# Mutations in a minibinder against an alphaproteobacterial phosphotransferase

The target is a phosphotransferase from Alphaproteobacteria.

Target sequence: MNKAAPSGAASGEVADARDGCPVRIRRPTFSSRAHHSRSTHVVECLDLIPSSRQEIVRHALAEAFGAGRMAARFRRLKGGVSGALICRVDIGERCYVLRVEPERTAVHHRRRGFACMTIAAAAGVAPAVHYADPVGGVAIMDFVDPRPLSEHPGNTAGLVRELGGLVNRLQSTPTFVPLDQPGDIVATVLATLDRSGLLARGLLDGHRENLARIRAAIPWTPCGLVSSHNDPNPRNLIFDGRRLWLIDWELAACNDPLFDLAIVTFELAATEDLAKVLCVAAGRTPSRSFLARLAVTRLLARLFYGGIALEALAAGPGAAPEHTIDGLTPAEFHRAVLEGRLAVDGPDIARAFGMMSLATFMRGVSEPGFDEVLAWARDAEAP

Starting binder sequence: MRWIYEVLYQAALKKGKRLIEKGASDDEIDKYKEWANELLKKLGEDPFKNLEEFKEEARKVKL

Here is the predicted structure of the unmutated complex.
Amino acid sequence: MNKAAPSGAASGEVADARDGCPVRIRRPTFSSRAHHSRSTHVVECLDLIPSSRQEIVRHALAEAFGAGRMAARFRRLKGGVSGALICRVDIGERCYVLRVEPERTAVHHRRRGFACMTIAAAAGVAPAVHYADPVGGVAIMDFVDPRPLSEHPGNTAGLVRELGGLVNRLQSTPTFVPLDQPGDIVATVLATLDRSGLLARGLLDGHRENLARIRAAIPWTPCGLVSSHNDPNPRNLIFDGRRLWLIDWELAACNDPLFDLAIVTFELAATEDLAKVLCVAAGRTPSRSFLARLAVTRLLARLFYGGIALEALAAGPGAAPEHTIDGLTPAEFHRAVLEGRLAVDGPDIARAFGMMSLATFMRGVSEPGFDEVLAWARDAEAP
Amino acid sequence: MRWIYEVLYQAALKKGKRLIEKGASDDEIDKYKEWANELLKKLGEDPFKNLEEFKEEARKVKL
Repeated sequence: MNKAAPSGAASGEVADARDGCPVRIRRPTFSSRAHHSRSTHVVECLDLIPSSRQEIVRHALAEAFGAGRMAARFRRLKGGVSGALICRVDIGERCYVLRVEPERTAVHHRRRGFACMTIAAAAGVAPAVHYADPVGGVAIMDFVDPRPLSEHPGNTAGLVRELGGLVNRLQSTPTFVPLDQPGDIVATVLATLDRSGLLARGLLDGHRENLARIRAAIPWTPCGLVSSHNDPNPRNLIFDGRRLWLIDWELAACNDPLFDLAIVTFELAATEDLAKVLCVAAGRTPSRSFLARLAVTRLLARLFYGGIALEALAAGPGAAPEHTIDGLTPAEFHRAVLEGRLAVDGPDIARAFGMMSLATFMRGVSEPGFDEVLAWARDAEAP
Repeated sequence: MRWIYEVLYQAALKKGKRLIEKGASDDEIDKYKEWANELLKKLGEDPFKNLEEFKEEARKVKL
């Protein structure tokens, strides 16, 4: 479970895991020259694993690979402070990822994420899962060695085409369980943000009115929901030199079939031509009506993510009400992050992301011709 | 979108640490424990049980 992160991010912890420091069961230094002997039991080499979690990890490794027959090398990839511990585990010539959730993680949330990941892996969308214990919070899956997405042999169009194929395959799996809050999640997030007091009274009236306008044309429905990743951005893709994989299934649930496609169009399939490539690869006809529905769904996704980010910020102490929504455009936001003008390790990036998203929604619904786009979107076949 | 919750959670810990170092009141520090707990809930993790548990974790972060 490796995350492919763009270079230039403020966090450098990924680079600290580059050296494979094997965790070896105690063996005599003088007899260690047999490079091919891998008979040492893995569970004895767990120094990277918190002591409280070592027994459950030993059990997982024994179940996945057999007791008493393995020499394994461990290397931390990420985590251990506030979230899951992610380790690379090398056993013979095979490489795996060991994910250990914090001991206190709620079992219900682990059950959903592990179930979705397992379904996606069976469909060849996510790396293969060799062990998953949602009660214990331990999973073992294939290690996928990341290459830059720019090295994809089909360039951007080929990358988008392959990703569309993965989304199509995901949507054909047994439908994921719903998120924790049933109903129209966009409407719920917007209402919660409005009640939070972060934004001055009346500031969200336009958002609320335009969401109602969209929902009059395209009513929310629990029918036709599909398995959805809910966050298929470039950081959750791995290109391994041969193919693409989707990772990080913690937000996965059933959802509108256009939602994942809309998110892909934010960065990777951001032109009309690339959006058409994506739609065809996902098994959709990119008619005017379908592309209009996708465009409206992009705005709904902006509203959803903006609301989530600002709601999370609003829960913090001492926030004075905001009196304007002066969000950067998406391009300006990405440039500010890349150029280091926006701190990525504090609340400023969450605020900027939220304001960018809310402003992008309002700009989109205010464009000349939006009524016509909405009319075309209404005429599209139901997903 | 987990990244939003993760970034804000770290921010709550950093603000908690700064308040601890300045000798701020337990009431002030507790507001950041409460914020961290809301973010942990979104992340699917159990809340800090008490203020001292939060303080221990906050002291570990790099400012």

All structures and outcomes described here are computed predictions, and none has been tested experimentally.

## The binder's helices and the loop after helix 2

The first mutant has glutamine in place of Lys14, a residue of binder helix 1 that forms a salt bridge with target Asp345. Predicted affinity is compromised relative to the starting design, which remains the reference, meaning the best design so far and the parent of the next mutant. Gln14 only grazes Asp345, probably because a neutral amide cannot reproduce the attraction between opposite charges.

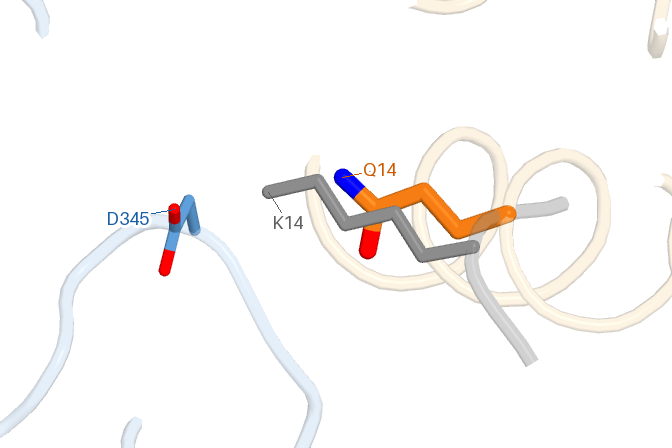
Glutamine (orange) in place of binder Lys14 (gray), with target Asp345 (blue). In every panel, a dashed line is a polar contact in that particular model; the text goes by what most predictions agree on, which may be fewer bonds.

Methionine goes in place of Leu43, which lies in binder helix 2 and has no stable contact with the target. Given this mutation, the binder is predicted to bind better, and the mutant becomes the reference. Met43 rests against target Ser82, perhaps reached more easily by a longer, unbranched side chain. Elsewhere, binder Gln10 gains a hydrogen bond to the backbone of target Val81, binder Glu45 pairs with target Arg99, and binder Lys49 meets target Thr105, while the Lys14 salt bridge disappears. The benefit may therefore come from a broader resettling of the interface.

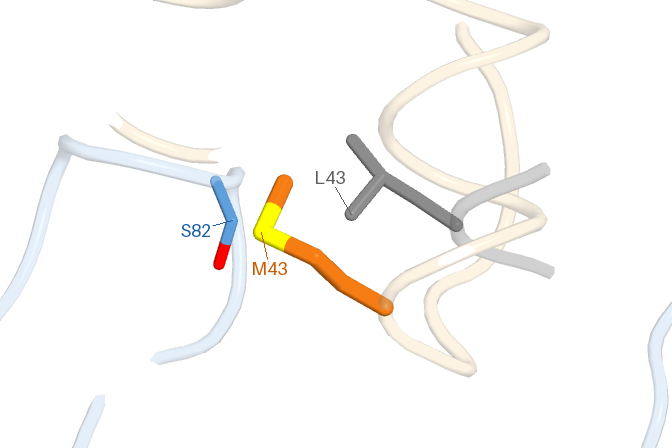
Methionine in place of binder Leu43, with target Ser82.

The next mutant carries asparagine in place of Asp46, in the binder loop after helix 2. The aspartate forms a salt bridge with target Arg111, touches target Arg104 and His109, and makes a backbone hydrogen bond to Arg104. In a word, the prediction is better, and Asn46 joins Met43 in the reference. Asparagine keeps the Arg104 contacts, hydrogen-bonds to Arg111, and both touches and hydrogen-bonds to target Glu101. A neutral amide, able to donate and accept hydrogen bonds, plausibly suits this patch of mixed charge better than a carboxylate does.

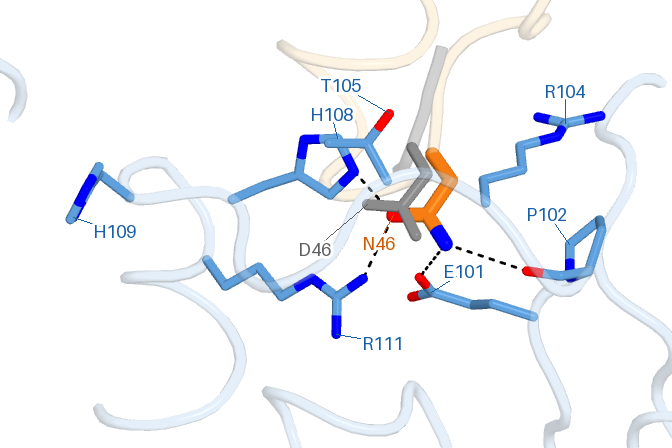
Asparagine in place of binder Asp46, with target residues including Glu101, Arg104, His109 and Arg111.

## The helical face and its margins

Tryptophan in place of Tyr32 enlarges a ring in binder helix 2 that lies against target Pro317. This mutation is expected to leave affinity intact, and it is not carried forward. Trp32 meets the same proline, suggesting that either aromatic side chain covers it adequately.

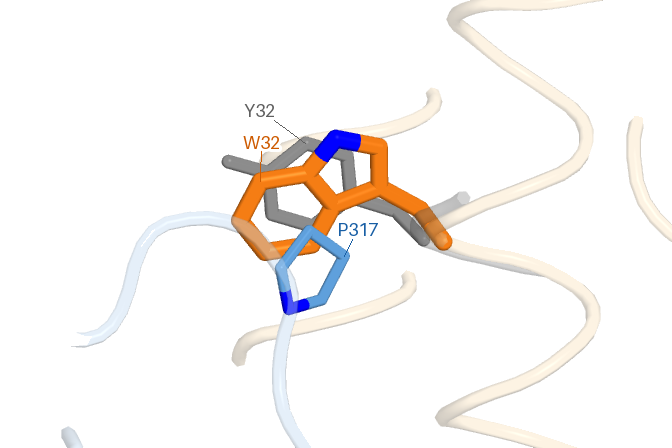
Tryptophan in place of binder Tyr32, with target Pro317.

In binder helix 1, phenylalanine goes in place of Leu8, which nestles among target Ala312, Leu313, Pro347 and Ala350. Judged against the reference, the mutation confers greatly diminished predicted binding, so leucine stays. Phe8 has the same neighbours, while binder Met1 loses contact with target Ala309 and binder Asn46 no longer rests against target Glu101. The hydrophobic pocket may be too tight for a rigid ring, which would push the binder out of position.

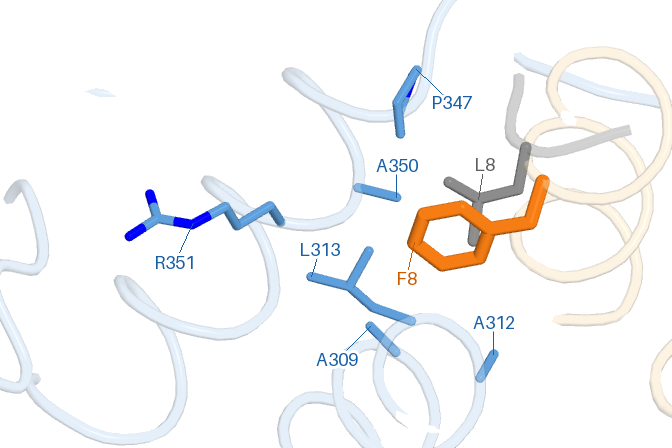
Phenylalanine in place of binder Leu8, with target residues including Ala312, Leu313, Pro347 and Ala350.

Glutamine in place of Leu13 alters a position in binder helix 1 that makes no lasting target contact. The prediction flags this mutant as probably indistinguishable from the reference, which is retained. Gln13 does not engage the target either, which likely explains the tolerance. Packing between binder Asn46 and target Glu101 lapses here too, so that loss alone seems to cost little.

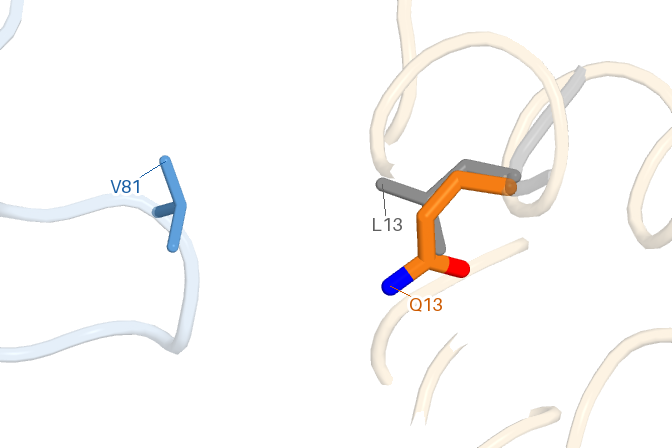
Glutamine in place of binder Leu13, with target Val81.

Another mutant has alanine in place of Asp27, a residue of binder helix 2 that lies clear of the target. Predicted affinity is essentially unaltered, and the reference stands. Ala27 also finds no partner, and binder Asn46 again loses its packing with target Glu101. The charge at position 27 is presumably too remote to matter.

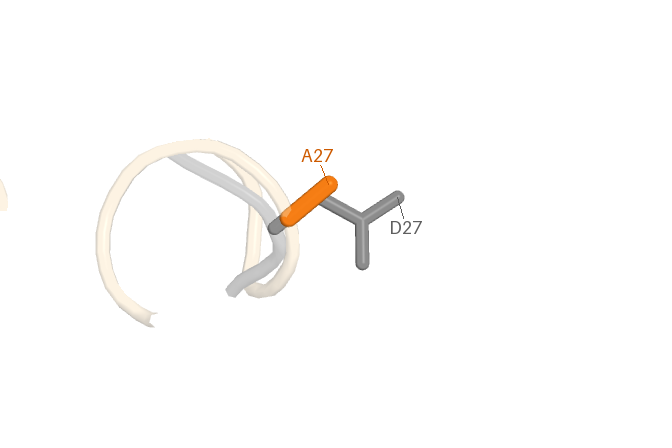
Alanine in place of binder Asp27, with no target residue near enough to be shown.

## The loop and the N-terminal part of helix 1

Phenylalanine goes in place of Glu45, a binder loop residue that touches and hydrogen-bonds to target Ser82 and forms a salt bridge with target Arg99. With this mutation, the binder is predicted to bind much as before, and Glu45 is kept. Phe45 lies against target Val81, Ala84, Arg99 and Glu101, and binder Glu53 gains packing with target Arg104. The new surface contact may roughly repay the lost polar interactions.

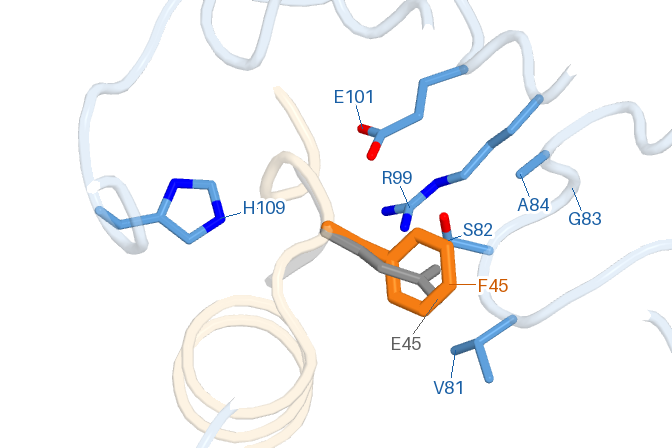
Phenylalanine in place of binder Glu45, with target residues including Val81, Ser82, Ala84, Arg99 and Glu101.

Valine in place of Ile4 shortens a side chain in binder helix 1 that touches target Ala309, Ala350 and Phe353. The computed effect is best summed up as neutral, and the reference keeps isoleucine. Val4 reaches only Ala309, while binder Gln10 gains a hydrogen bond to the backbone of target Val81 and binder Pro47 meets target Ala106. These gains possibly offset the reduced hydrophobic contact.

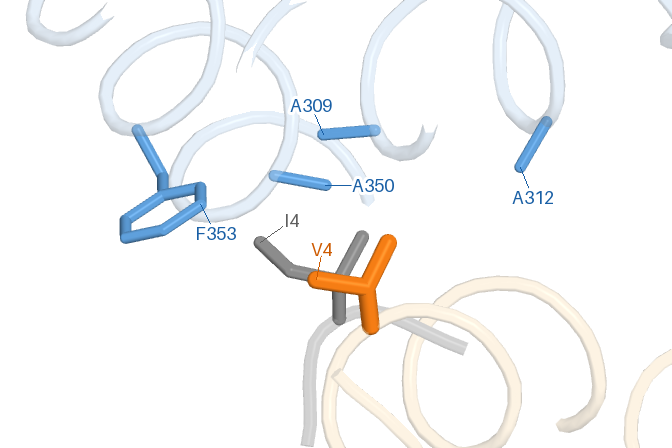
Valine in place of binder Ile4, with target Ala309, Ala312, Ala350 and Phe353.

Further along binder helix 1, tryptophan goes in place of Tyr9, which leans on target Val81 and hydrogen-bonds to its backbone. Affinity is expected to stay about the same, and the mutation is not adopted. Trp9 touches target Val81 and Ser82 without the hydrogen bond, so broader ring contact may compensate. Binder Pro47 also meets target Ala106, while binder Asn46 gives up its packing with target Glu101.

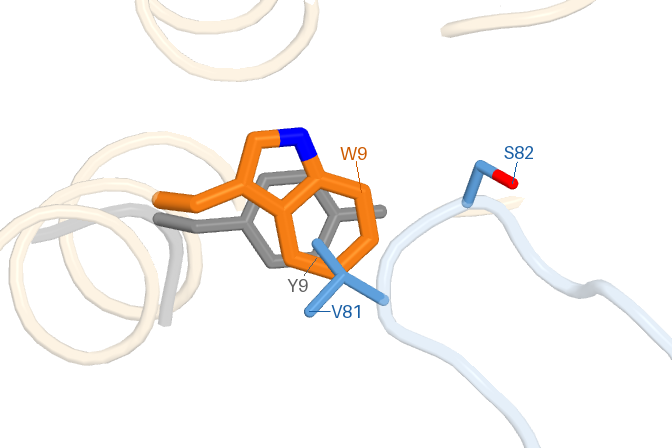
Tryptophan in place of binder Tyr9, with target Val81 and Ser82.

The next mutation puts valine in place of Trp3, whose ring extends from binder helix 1 to target Arg235, Ile349 and Phe353. Compared with the reference, it confers diminished predicted binding, and tryptophan is retained. Val3 holds no stable target contact, probably because it is too short to reach the surface the indole covers. Binder Tyr5 and Asn46 also lose their packing with target Ile308 and Glu101, respectively, and a new contact between binder Lys42 and target Ala312 does not appear to compensate.

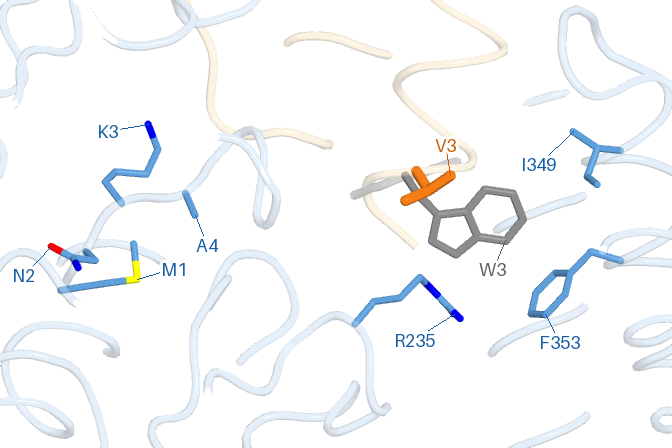
Valine in place of binder Trp3, with target residues including Arg235, Ile349 and Phe353.

Glutamate in place of Gln10 adds a negative charge to binder helix 1, at a position that only brushes target Val81 in the reference. This mutant is flagged as probably matching the reference in predicted affinity and is set aside. Glu10 is just as peripheral, which may be why its charge matters little. Binder Lys41 picks up a contact with target His108, while binder Asn46 loses its packing with target Glu101.

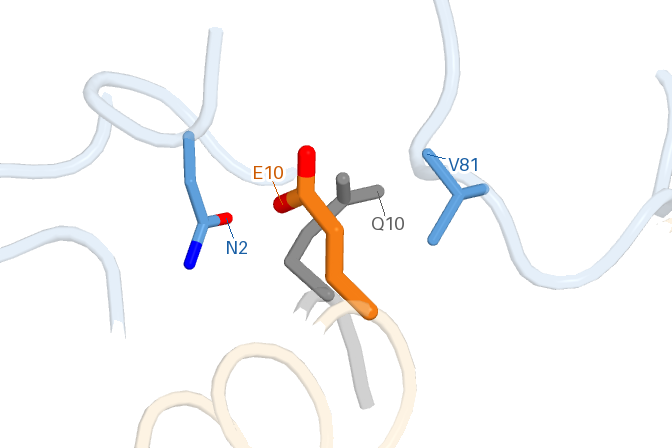
Glutamate in place of binder Gln10, with target Asn2 and Val81.

## The loop and the adjoining part of helix 2

Alanine in place of Phe48 removes a ring from the binder loop that only skims target Arg104. Predicted affinity stays in the same class, and the reference is unchanged. Ala48 has no persistent target contact. Binder Asn46 loses packing with target Glu101 and Arg104, and binder Glu53 loses its salt bridge to that arginine. In exchange, binder Gly44 makes a backbone hydrogen bond to target Arg110 and binder Lys49 pairs with target Glu103, suggesting that the loop finds a comparable arrangement.

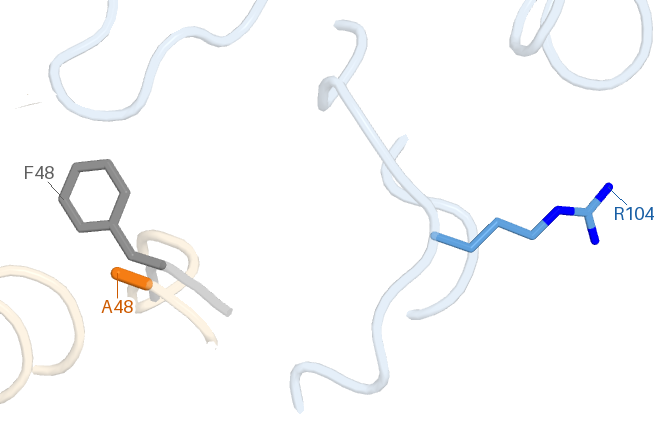
Alanine in place of binder Phe48, with target Arg104.

In binder helix 2, tryptophan goes in place of Glu38, which has no consistent contact with the target. Given this mutation, the binder is expected to bind better, and the mutant becomes the reference. Trp38 spreads over target Glu311, Ala312 and Ala315. Binder Lys42 gains a salt bridge with target Asp180, although binder Asn46 loses packing with target Glu101 and Arg104. The indole probably helps by burying more of the target helix, and removing a negative charge near Glu311 may contribute.

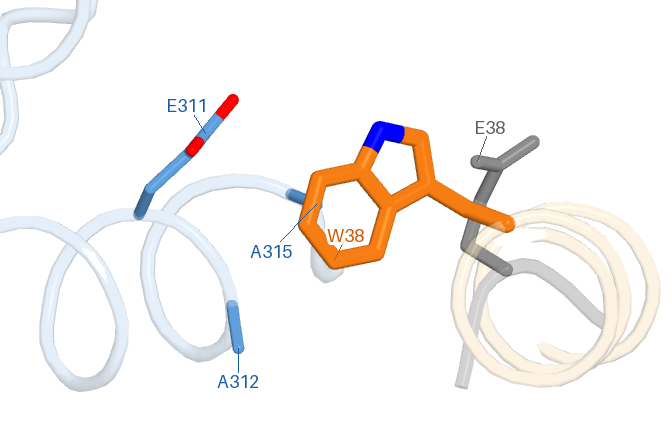
Tryptophan in place of binder Glu38, with target Glu311, Ala312 and Ala315.

## The interface as a whole

The best design combines Trp38, Met43 and Asn46. It is predicted to bind far better than the starting design, and its interface is modelled with confidence.

Final binder sequence: MRWIYEVLYQAALKKGKRLIEKGASDDEIDKYKEWANWLLKKMGENPFKNLEEFKEEARKVKL

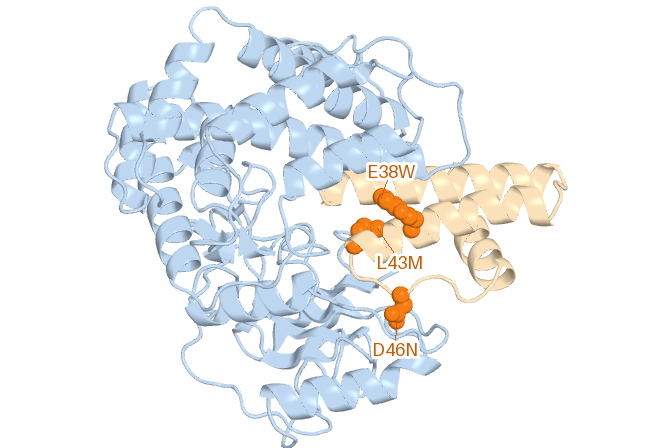
The final complex, with the target pale blue, the binder pale orange and the mutated side chains as orange spheres.

The predictions favor a binder whose Met1, Trp3, Ile4 and Leu8 cover the hydrophobic target surface around Ala309, Ala312, Ala350 and Phe353. Size appears to matter by position: a large aromatic suits position 3, leucine suits position 8, and position 4 accepts isoleucine or valine. In binder helix 2, aromatics at positions 32, 35 and 38 extend the contact along the target stretch from Glu311 to Pro317.

Near target Arg104 and Arg111, the predictions prefer a neutral amide to an acid at binder position 46. They also prefer methionine at binder position 43, although it has no stable target contact in the final model, so direct contacts do not fully explain its benefit. Binder positions 9, 10, 13, 27, 32, 45 and 48 tolerate the mutations tried, without clear gain. The changes to avoid, on these predictions, are glutamine in place of binder Lys14, at least where the lysine pairs with target Asp345, a small side chain in place of binder Trp3, and above all a bulky ring in place of binder Leu8.